Minibinder substitutions against a Nocardiopsis SRPBCC family protein

The target is an SRPBCC family protein from Nocardiopsis, possibly a single domain of it.

Target sequence: MADITVAIDVEVPCRVAYDQWSRFEEWPDFMPDLKGLERPNDVHLRWIITVDGRPVPFDDVITQQVPGDRIAWRTADGDTGHTGLVTFRPTGESSCRITFQLTTFPEGAAEQFGDQPGVEKGRAVRILRNFKKHIESTWRPPV

Starting binder, 68 residues: SIDYSEIFKYPYLLGLLLDFQAEFEESGGNERIIAEYTELLEHFSPEEARIFRRAMRQFVAEYRRRNQ

Co-folded model of the target and the binder:
């Protein structure tokens, strides 16, 4: 079992960061390796990401959603084994710390998609950095 | 010239380096980008951080030569 925790500071309020994170349908516009996203219903997400040049589908179920505070998810049973949590903590009126935690189980498909801790950590850091770049370029503080 | 030989051992670092290069160029060489990517290195091993920092420095030096 591999656990990672990475964090990034963004210069937007936590509610702004949370709201953008939760708009998963917008993620293909700014995440480099994301080829597609579907939301069959309010709690299911179906991702298609590129791993080593190949499209790989992921099915996730949102297990907790607390506006402005956190989103938790897990994989659907039998395909891949991971759980995830993203939290949003204020560091100022227009600043927020985003913490991304992922627990990956070594059995099954997760080992085929780069199950070394450095690979998943690197991917998580890249996700956070691209999210920061996007939200800070699109959000404008009130006049 | 940039020596990529060490970073190829860590494909995930190469992806992050390409992100840095694009962002640094888009910003016109803003040193804040260097600081922000340096902060991300706290999540990596000392060896990985050393490799990434070296690659960043090489790119910045080349960028500055091209754009003075």
């Amino acid at each position: 079992m591999a656990d990672i925790t990475v964090a990034i500071d963004v210069e937007v309020p936590c509610r702004v960061a949370y709201d953008q994170w939760s708009r998963f349908e917008e993620w293909p516009d700014f995440m480099p390796d994301l080829k597609g996203l579907e939301r069959p219903n309010d709690v299911h997400l179906r991702w298609i990401i590129t791993v080593d040049g190949r499209p790989v589908p992921f099915d996730d179920v949102i297990t907790q959603q607390v506006p402005g505070d956190r989103i938790a998810w897990r994989t659907a049973d039998g395909d891949t084994g991971h759980t995830g949590l993203v939290t949003f903590r204020p560091t100022g009126e227009s600043s927020c710390r985003i913490t991304f935690q992922l627990t990956t189980f070594p059995e099954g498909a997760a080992e085929q998609f780069g199950d070394q801790p450095g690979v998943e950590k690197g991917r998580a850091v890249r996700i956070l950095r691209n999210f920061k770049k996007h939200i800070e370029s699109t959000w404008r503080p009130p006049v | 010239s940039i020596d990529y030989s060490e970073i190829f051992k860590y494909p995930y670092l190469l992806g992050l380096l390409l992100d840095f290069q694009a962002e640094f160029e888009e910003s016109g060489g803003n040193e804040r980008i260097i600081a922000e990517y340096t902060e991300l290195l706290e999540h990596f091993s000392p060896e990985e951080a050393r490799i990434f920092r070296r690659a960043m420095r090489q790119f910045v030096a080349e960028y500055r030569r091209r754009n003075q």

The site centres on a target helix bearing Gly122, Val125 and the basic residues Lys121, Arg126, Arg129, Lys132 and Lys133, beside a strand running through Thr5 to Ile8. All structures and binding effects here come from computation, not measurement. Each mutant is made from and compared with the template, the best design so far.

1. R66E reverses a charge on binder helix 3, where Arg66 has no lasting target contact. Predicted binding is essentially unchanged. Glu66 also stays clear of the target, and the substitution is not kept.

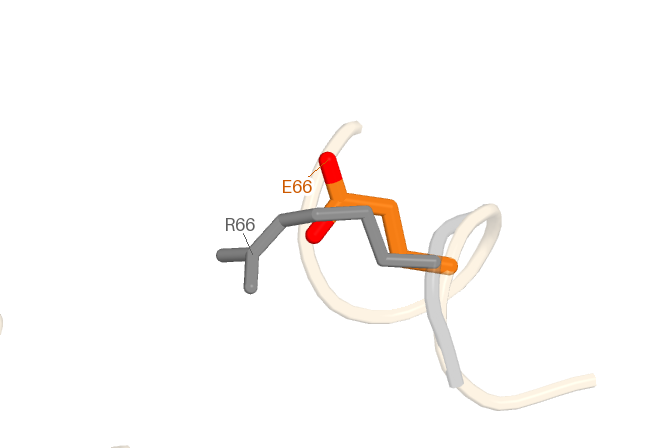
R66E, with the old side chain gray and the new one orange; target residues, blue in close-ups, are too distant to appear. These views use one predicted model apiece and draw its polar contacts as dashes; the text follows the consensus of the predictions, so the two can differ.

2. D19W and E36W replace two binder acids. Asp19 forms a salt bridge with target Arg126 and a hydrogen bond with Asn130, while Glu36 pairs with target Arg129, near the like-charged Glu136. The modelled interaction gets much weaker, with no reliable pose. Lost charge pairing, added bulk or both may be responsible.

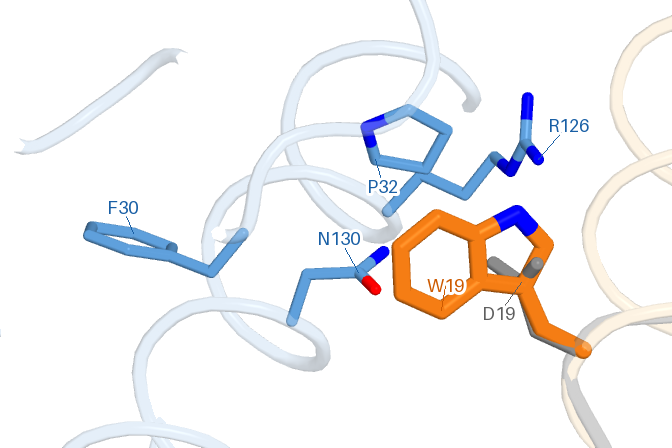
D19W laid onto the template's pose, with target Phe30, Pro32, Arg126 and Asn130.

3. D19W now accompanies H43F. Binder Asp19 pairs with target Arg126, and binder His43 rests against target Val6 and Val125 while hydrogen bonding to the Ala7 backbone and, through its own backbone, to Lys121. This mutant is predicted to bind far more weakly and cannot be placed with confidence. Phenylalanine lacks histidine's side-chain hydrogen bonding, but its effect cannot be separated from that of D19W.

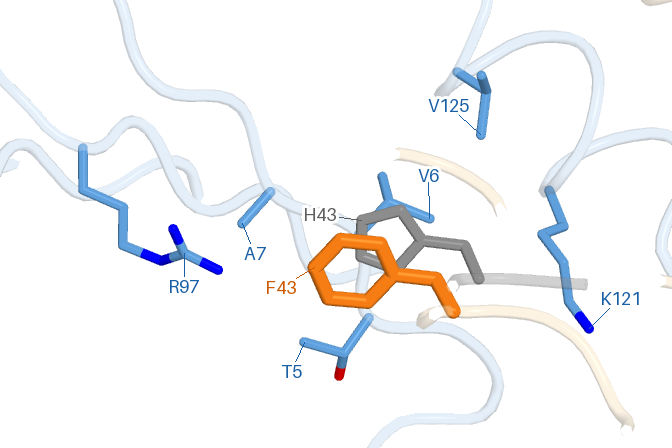
H43F, with target Thr5, Val6, Ala7, Lys121 and Val125.

4. L16A shortens a binder leucine lying against target Val125 and Arg126, and Y37D replaces a tyrosine resting on target Arg129. The predicted effect is strongly negative, and no dependable pose emerges. Both substitutions remove packing surface, which a new acid near Arg129 apparently cannot make up for.

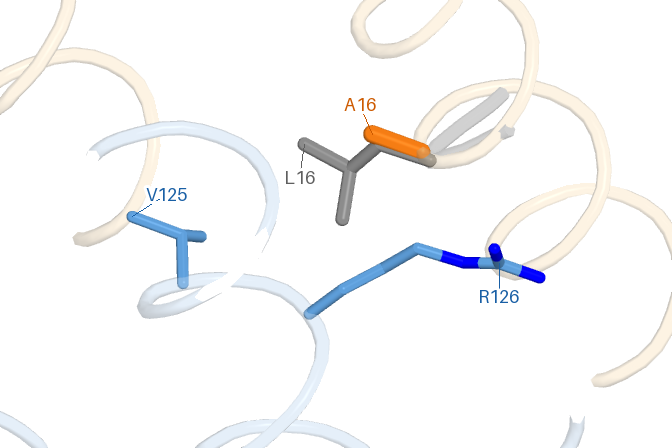
L16A laid onto the template's pose, with target Val125 and Arg126.

5. F44L alters the binder loop residue that covers target Gly122 and Val125. By the model, the mutant is far less likely to bind, and its placement is uncertain. Glycine leaves a shallow, open patch on a helix, which a broad aromatic ring probably covers better than branched leucine.

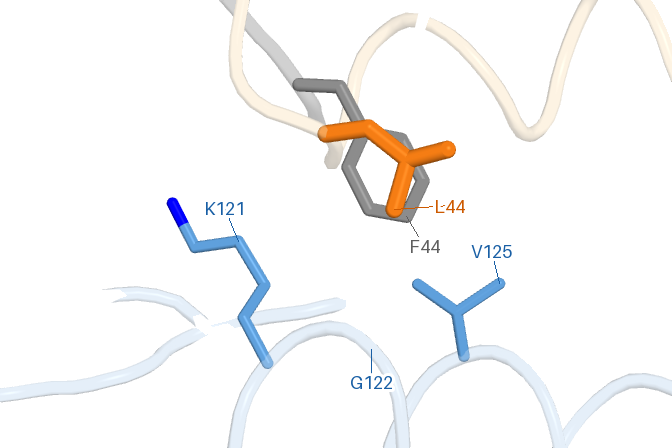
F44L, with target Lys121, Gly122 and Val125.

6. L40T changes a leucine on binder helix 2 that sits among target Ile8, Val125 and Arg129. Predicted binding falls sharply, leaving no trustworthy pose. Threonine is shorter and more polar, so it likely underfills this largely nonpolar spot between strand and helix.

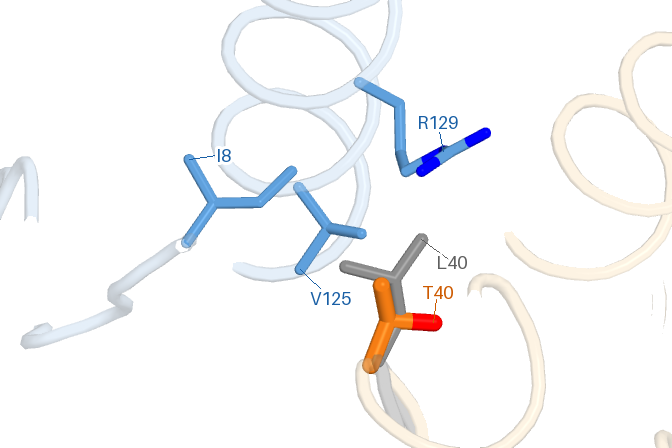
L40T, with target Ile8, Val125 and Arg129.

7. E23D and E36W alter the binder glutamates that pair with target Arg129; Glu23 also leans on target Lys133. The modelled interaction becomes far weaker, without a settled pose, and the starting design remains the template. E36W, shared with mutant 2, is a suspect because it trades an acid for a bulky ring, though neither mutant isolates it.

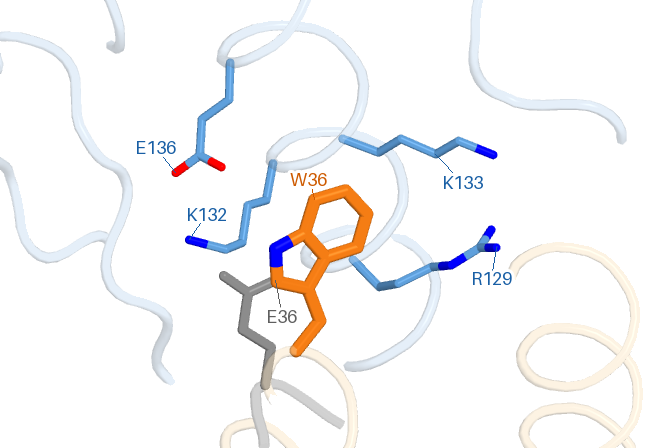
E36W, with target Arg129, Lys132, Lys133 and Glu136.

8. G15A adds a methyl group on binder helix 1, where Gly15 only grazes target Arg126. The mutant is predicted to bind more tightly and becomes the template. Ala15 now rests against Arg126. The methyl probably fills a small gap, and alanine's preference for helices may also help.

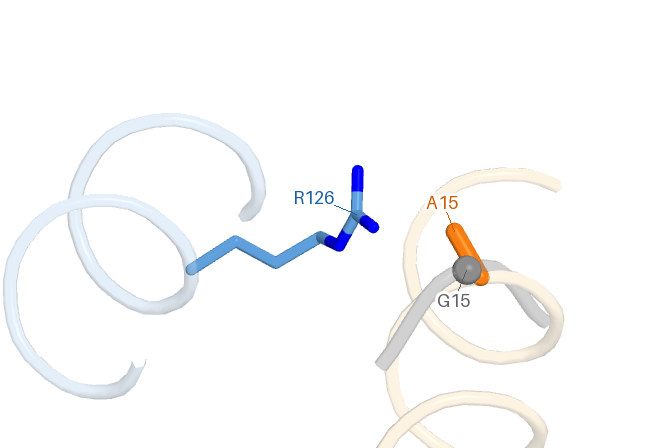
G15A, with target Arg126.

9. E23D and E36D shorten both binder acids paired with target Arg129, while E25R reverses a charge that has no regular target partner. The predicted effect is large and negative. Yet both aspartates pair with Arg129, Asp23 also pairs with target Lys133, and Arg25 stays off the target. Binder Tyr37 even gains a hydrogen bond to Arg129, and His43 gains packing against target Ala7. These contacts do not explain the loss.

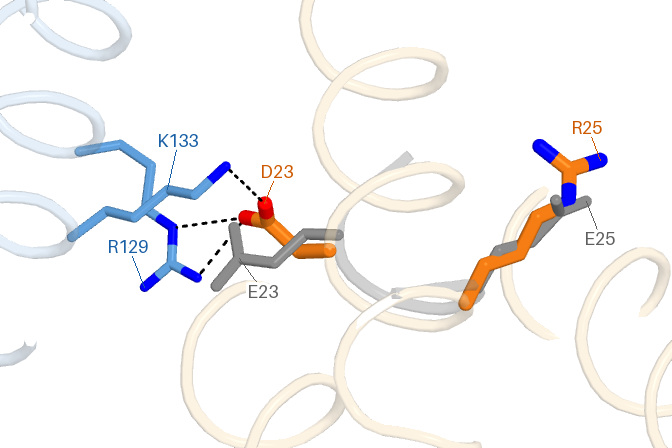
E23D and E25R, with target Arg129 and Lys133.

10. Y12E, A15G and E36D come together. Binder Tyr12 covers target Gly118, Val119 and Gly122, Ala15 touches target Arg126, and Glu36 pairs with target Arg129. The mutant is predicted to bind more weakly. Glu12 gains salt bridges to target Arg123 and Arg126 but leaves Gly118, Gly15 scarcely reaches Arg126, and Asp36 keeps its pairing. Undoing G15A plausibly contributes, so the value of Glu12 itself is unclear.

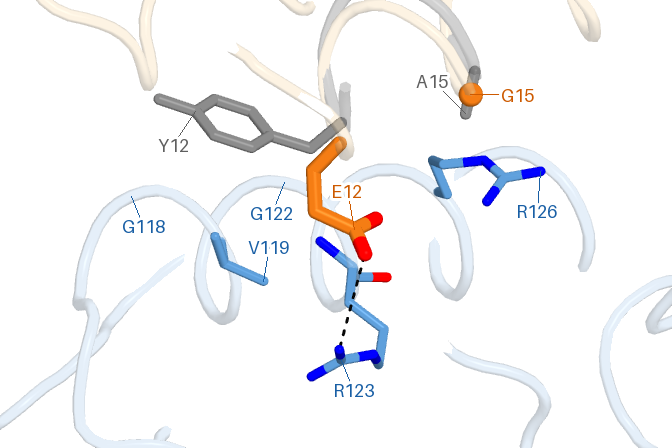
Y12E and A15G, with target Gly118, Val119, Gly122, Arg123 and Arg126.

11. E36D alone shortens the binder acid that pairs with target Arg129 near Glu136. The modelled interaction holds about level, and the template stays. Asp36 keeps the packing and salt bridge and is no longer close to Glu136. Either acid seems to serve, so E36D by itself is unlikely to explain mutants 9 and 10.

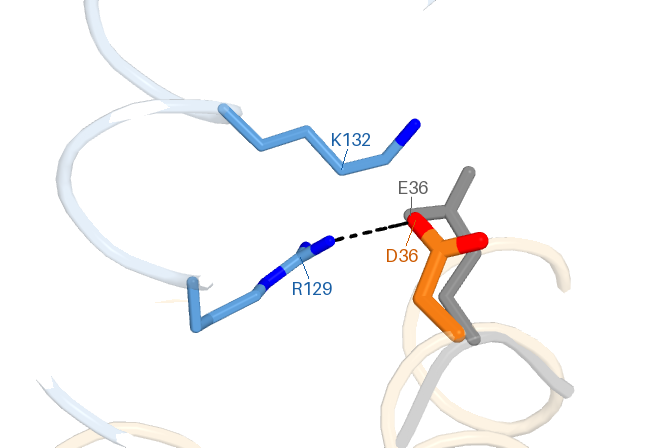
E36D, with target Arg129 and Lys132.

12. L18R, E39D and A55V fall on binder helices 1, 2 and 3, at positions without sustained target contact. By the model, this mutant is more likely to bind, and all three substitutions join Ala15 in the template. The new residues do not engage the target either. An effect on the binder's own fold is possible, but no single substitution can be credited.

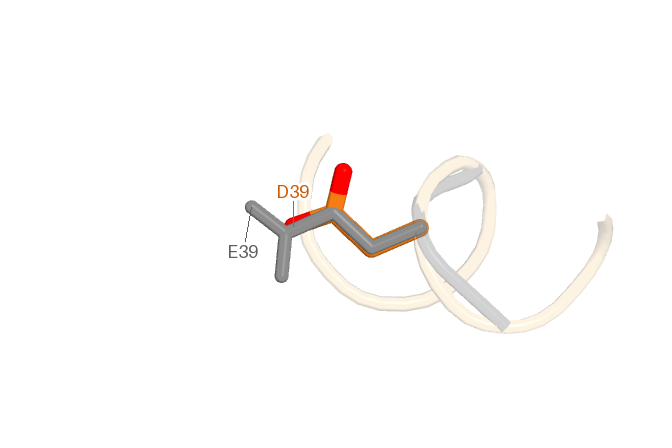
E39D, with no target residue near enough to draw.

13. L40R puts a charge where binder Leu40 meets target Ile8, Val125 and Arg129, and E42D shortens an acid that just brushes target Arg97. Predicted binding is much weaker, with no convincing pose. Arginine would bring positive charge into a nonpolar spot beside Arg129. Together with L40T, this suggests that the position needs a sizeable hydrophobic side chain, although E42D may contribute.

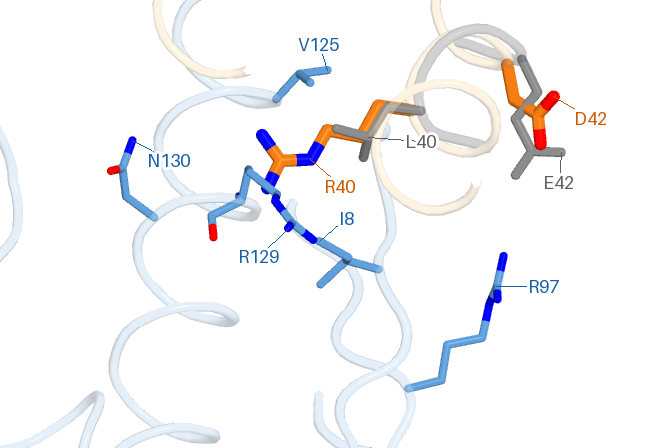
L40R and E42D laid onto the template's pose, with target Ile8, Arg97, Val125 and Arg129.

14. E23A removes the binder carboxylate that pairs with target Arg129, from a side chain that also lies against Lys133. The modelled interaction weakens greatly, and the pose becomes uncertain. As this substitution stands alone, the lost salt bridge and packing are the likely cause.

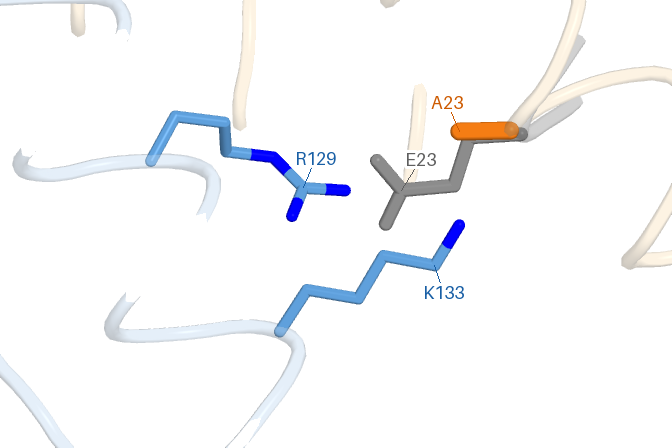
E23A, with target Arg129 and Lys133.

15. F24L and I51A shrink hydrophobic residues on binder helices 1 and 3, neither in regular contact with the target. The predicted effect is positive, and both enter the template. Leu24 and Ala51 remain off the interface, while binder Tyr12 loses its contact with target Gly122. The contacts offer no explanation for the gain; the binder's helices may settle differently.

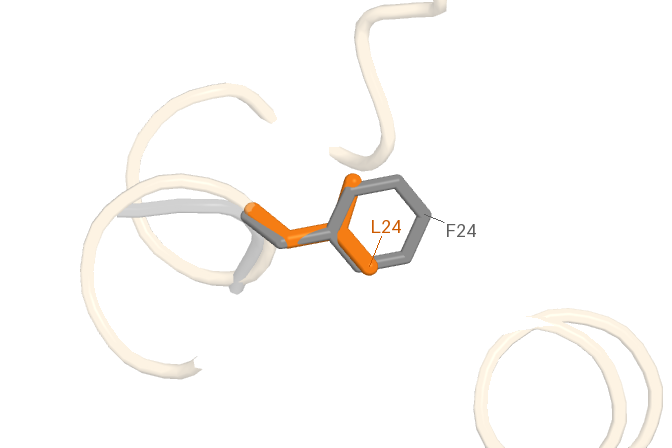
F24L, with no target residue in drawing range.

16. E23D shortens the binder acid touching target Arg129 and Lys133, and R66E again changes a residue away from the interface. Predicted binding barely moves, and neither is kept. Asp23 forms salt bridges with both target residues, and binder Tyr37 gains a hydrogen bond to Arg129. Set against E23A, this suggests that charge matters more than length, at least in this template.

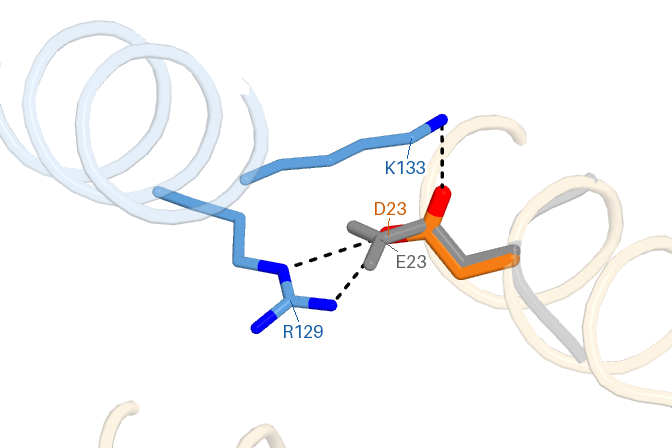
E23D, with target Arg129 and Lys133.

17. R57E reverses a charge on binder helix 3, where Arg57 has no consistent target partner. The predicted effect is neutral, and the template stands. Glu57 likewise finds no partner. Binder Asp19 regains its hydrogen bond to target Asn130, without evident benefit.

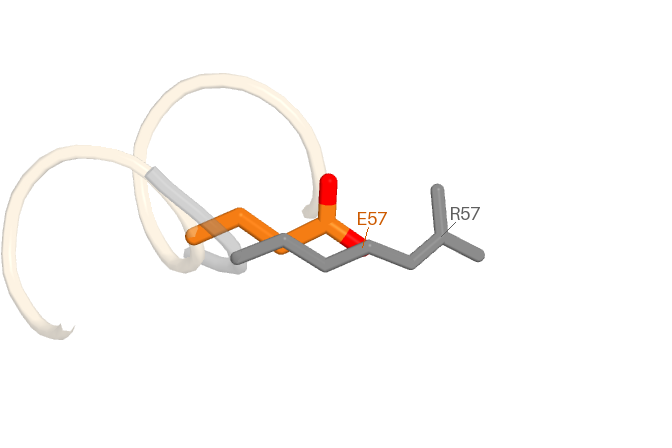
R57E, with no target residue close enough to show.

The best design is mutant 15, which carries G15A, L18R, F24L, E39D, I51A and A55V. It is predicted to bind far more tightly than the start, with a confidently modelled interface.

Final binder: SIDYSEIFKYPYLLALLRDFQAELEESGGNERIIAEYTDLLEHFSPEEARAFRRVMRQFVAEYRRRNQ

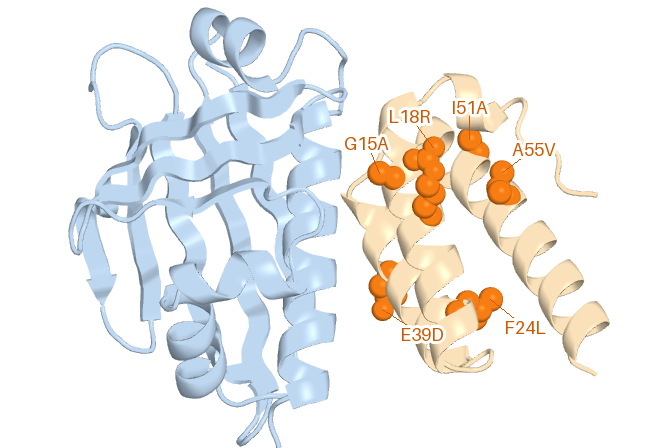
The final complex, with the target pale blue, the binder pale orange and side chains that differ from the start as orange spheres.

The predictions favor a binder with a hydrophobic centre around target Val125, bordered by acids. The clearest cases are binder Leu40, between the target's strand and helix, and aromatic Phe44, over target Gly122. Alanine is preferred to glycine at binder position 15, against target Arg126. Binder Tyr12, Leu16, Tyr37 and His43 extend the packing, with His43 also hydrogen bonding to the target strand, though none is tested alone.

Along the target's basic helix, the predictions favor acids at binder positions 19, 23, 26 and 36, facing target Arg126, Arg129, Lys132 and Lys133. The evidence is firmest at 23, while 26 rests on contacts alone. Aspartate is tolerated at 23 or 36, but shortening both alongside E25R is strongly disfavored. Substitutions away from the interface can also improve predicted binding. The changes to avoid, by the model, are shrinking the hydrophobic centre, making it polar or charged, and trading interface acids for alanine or tryptophan.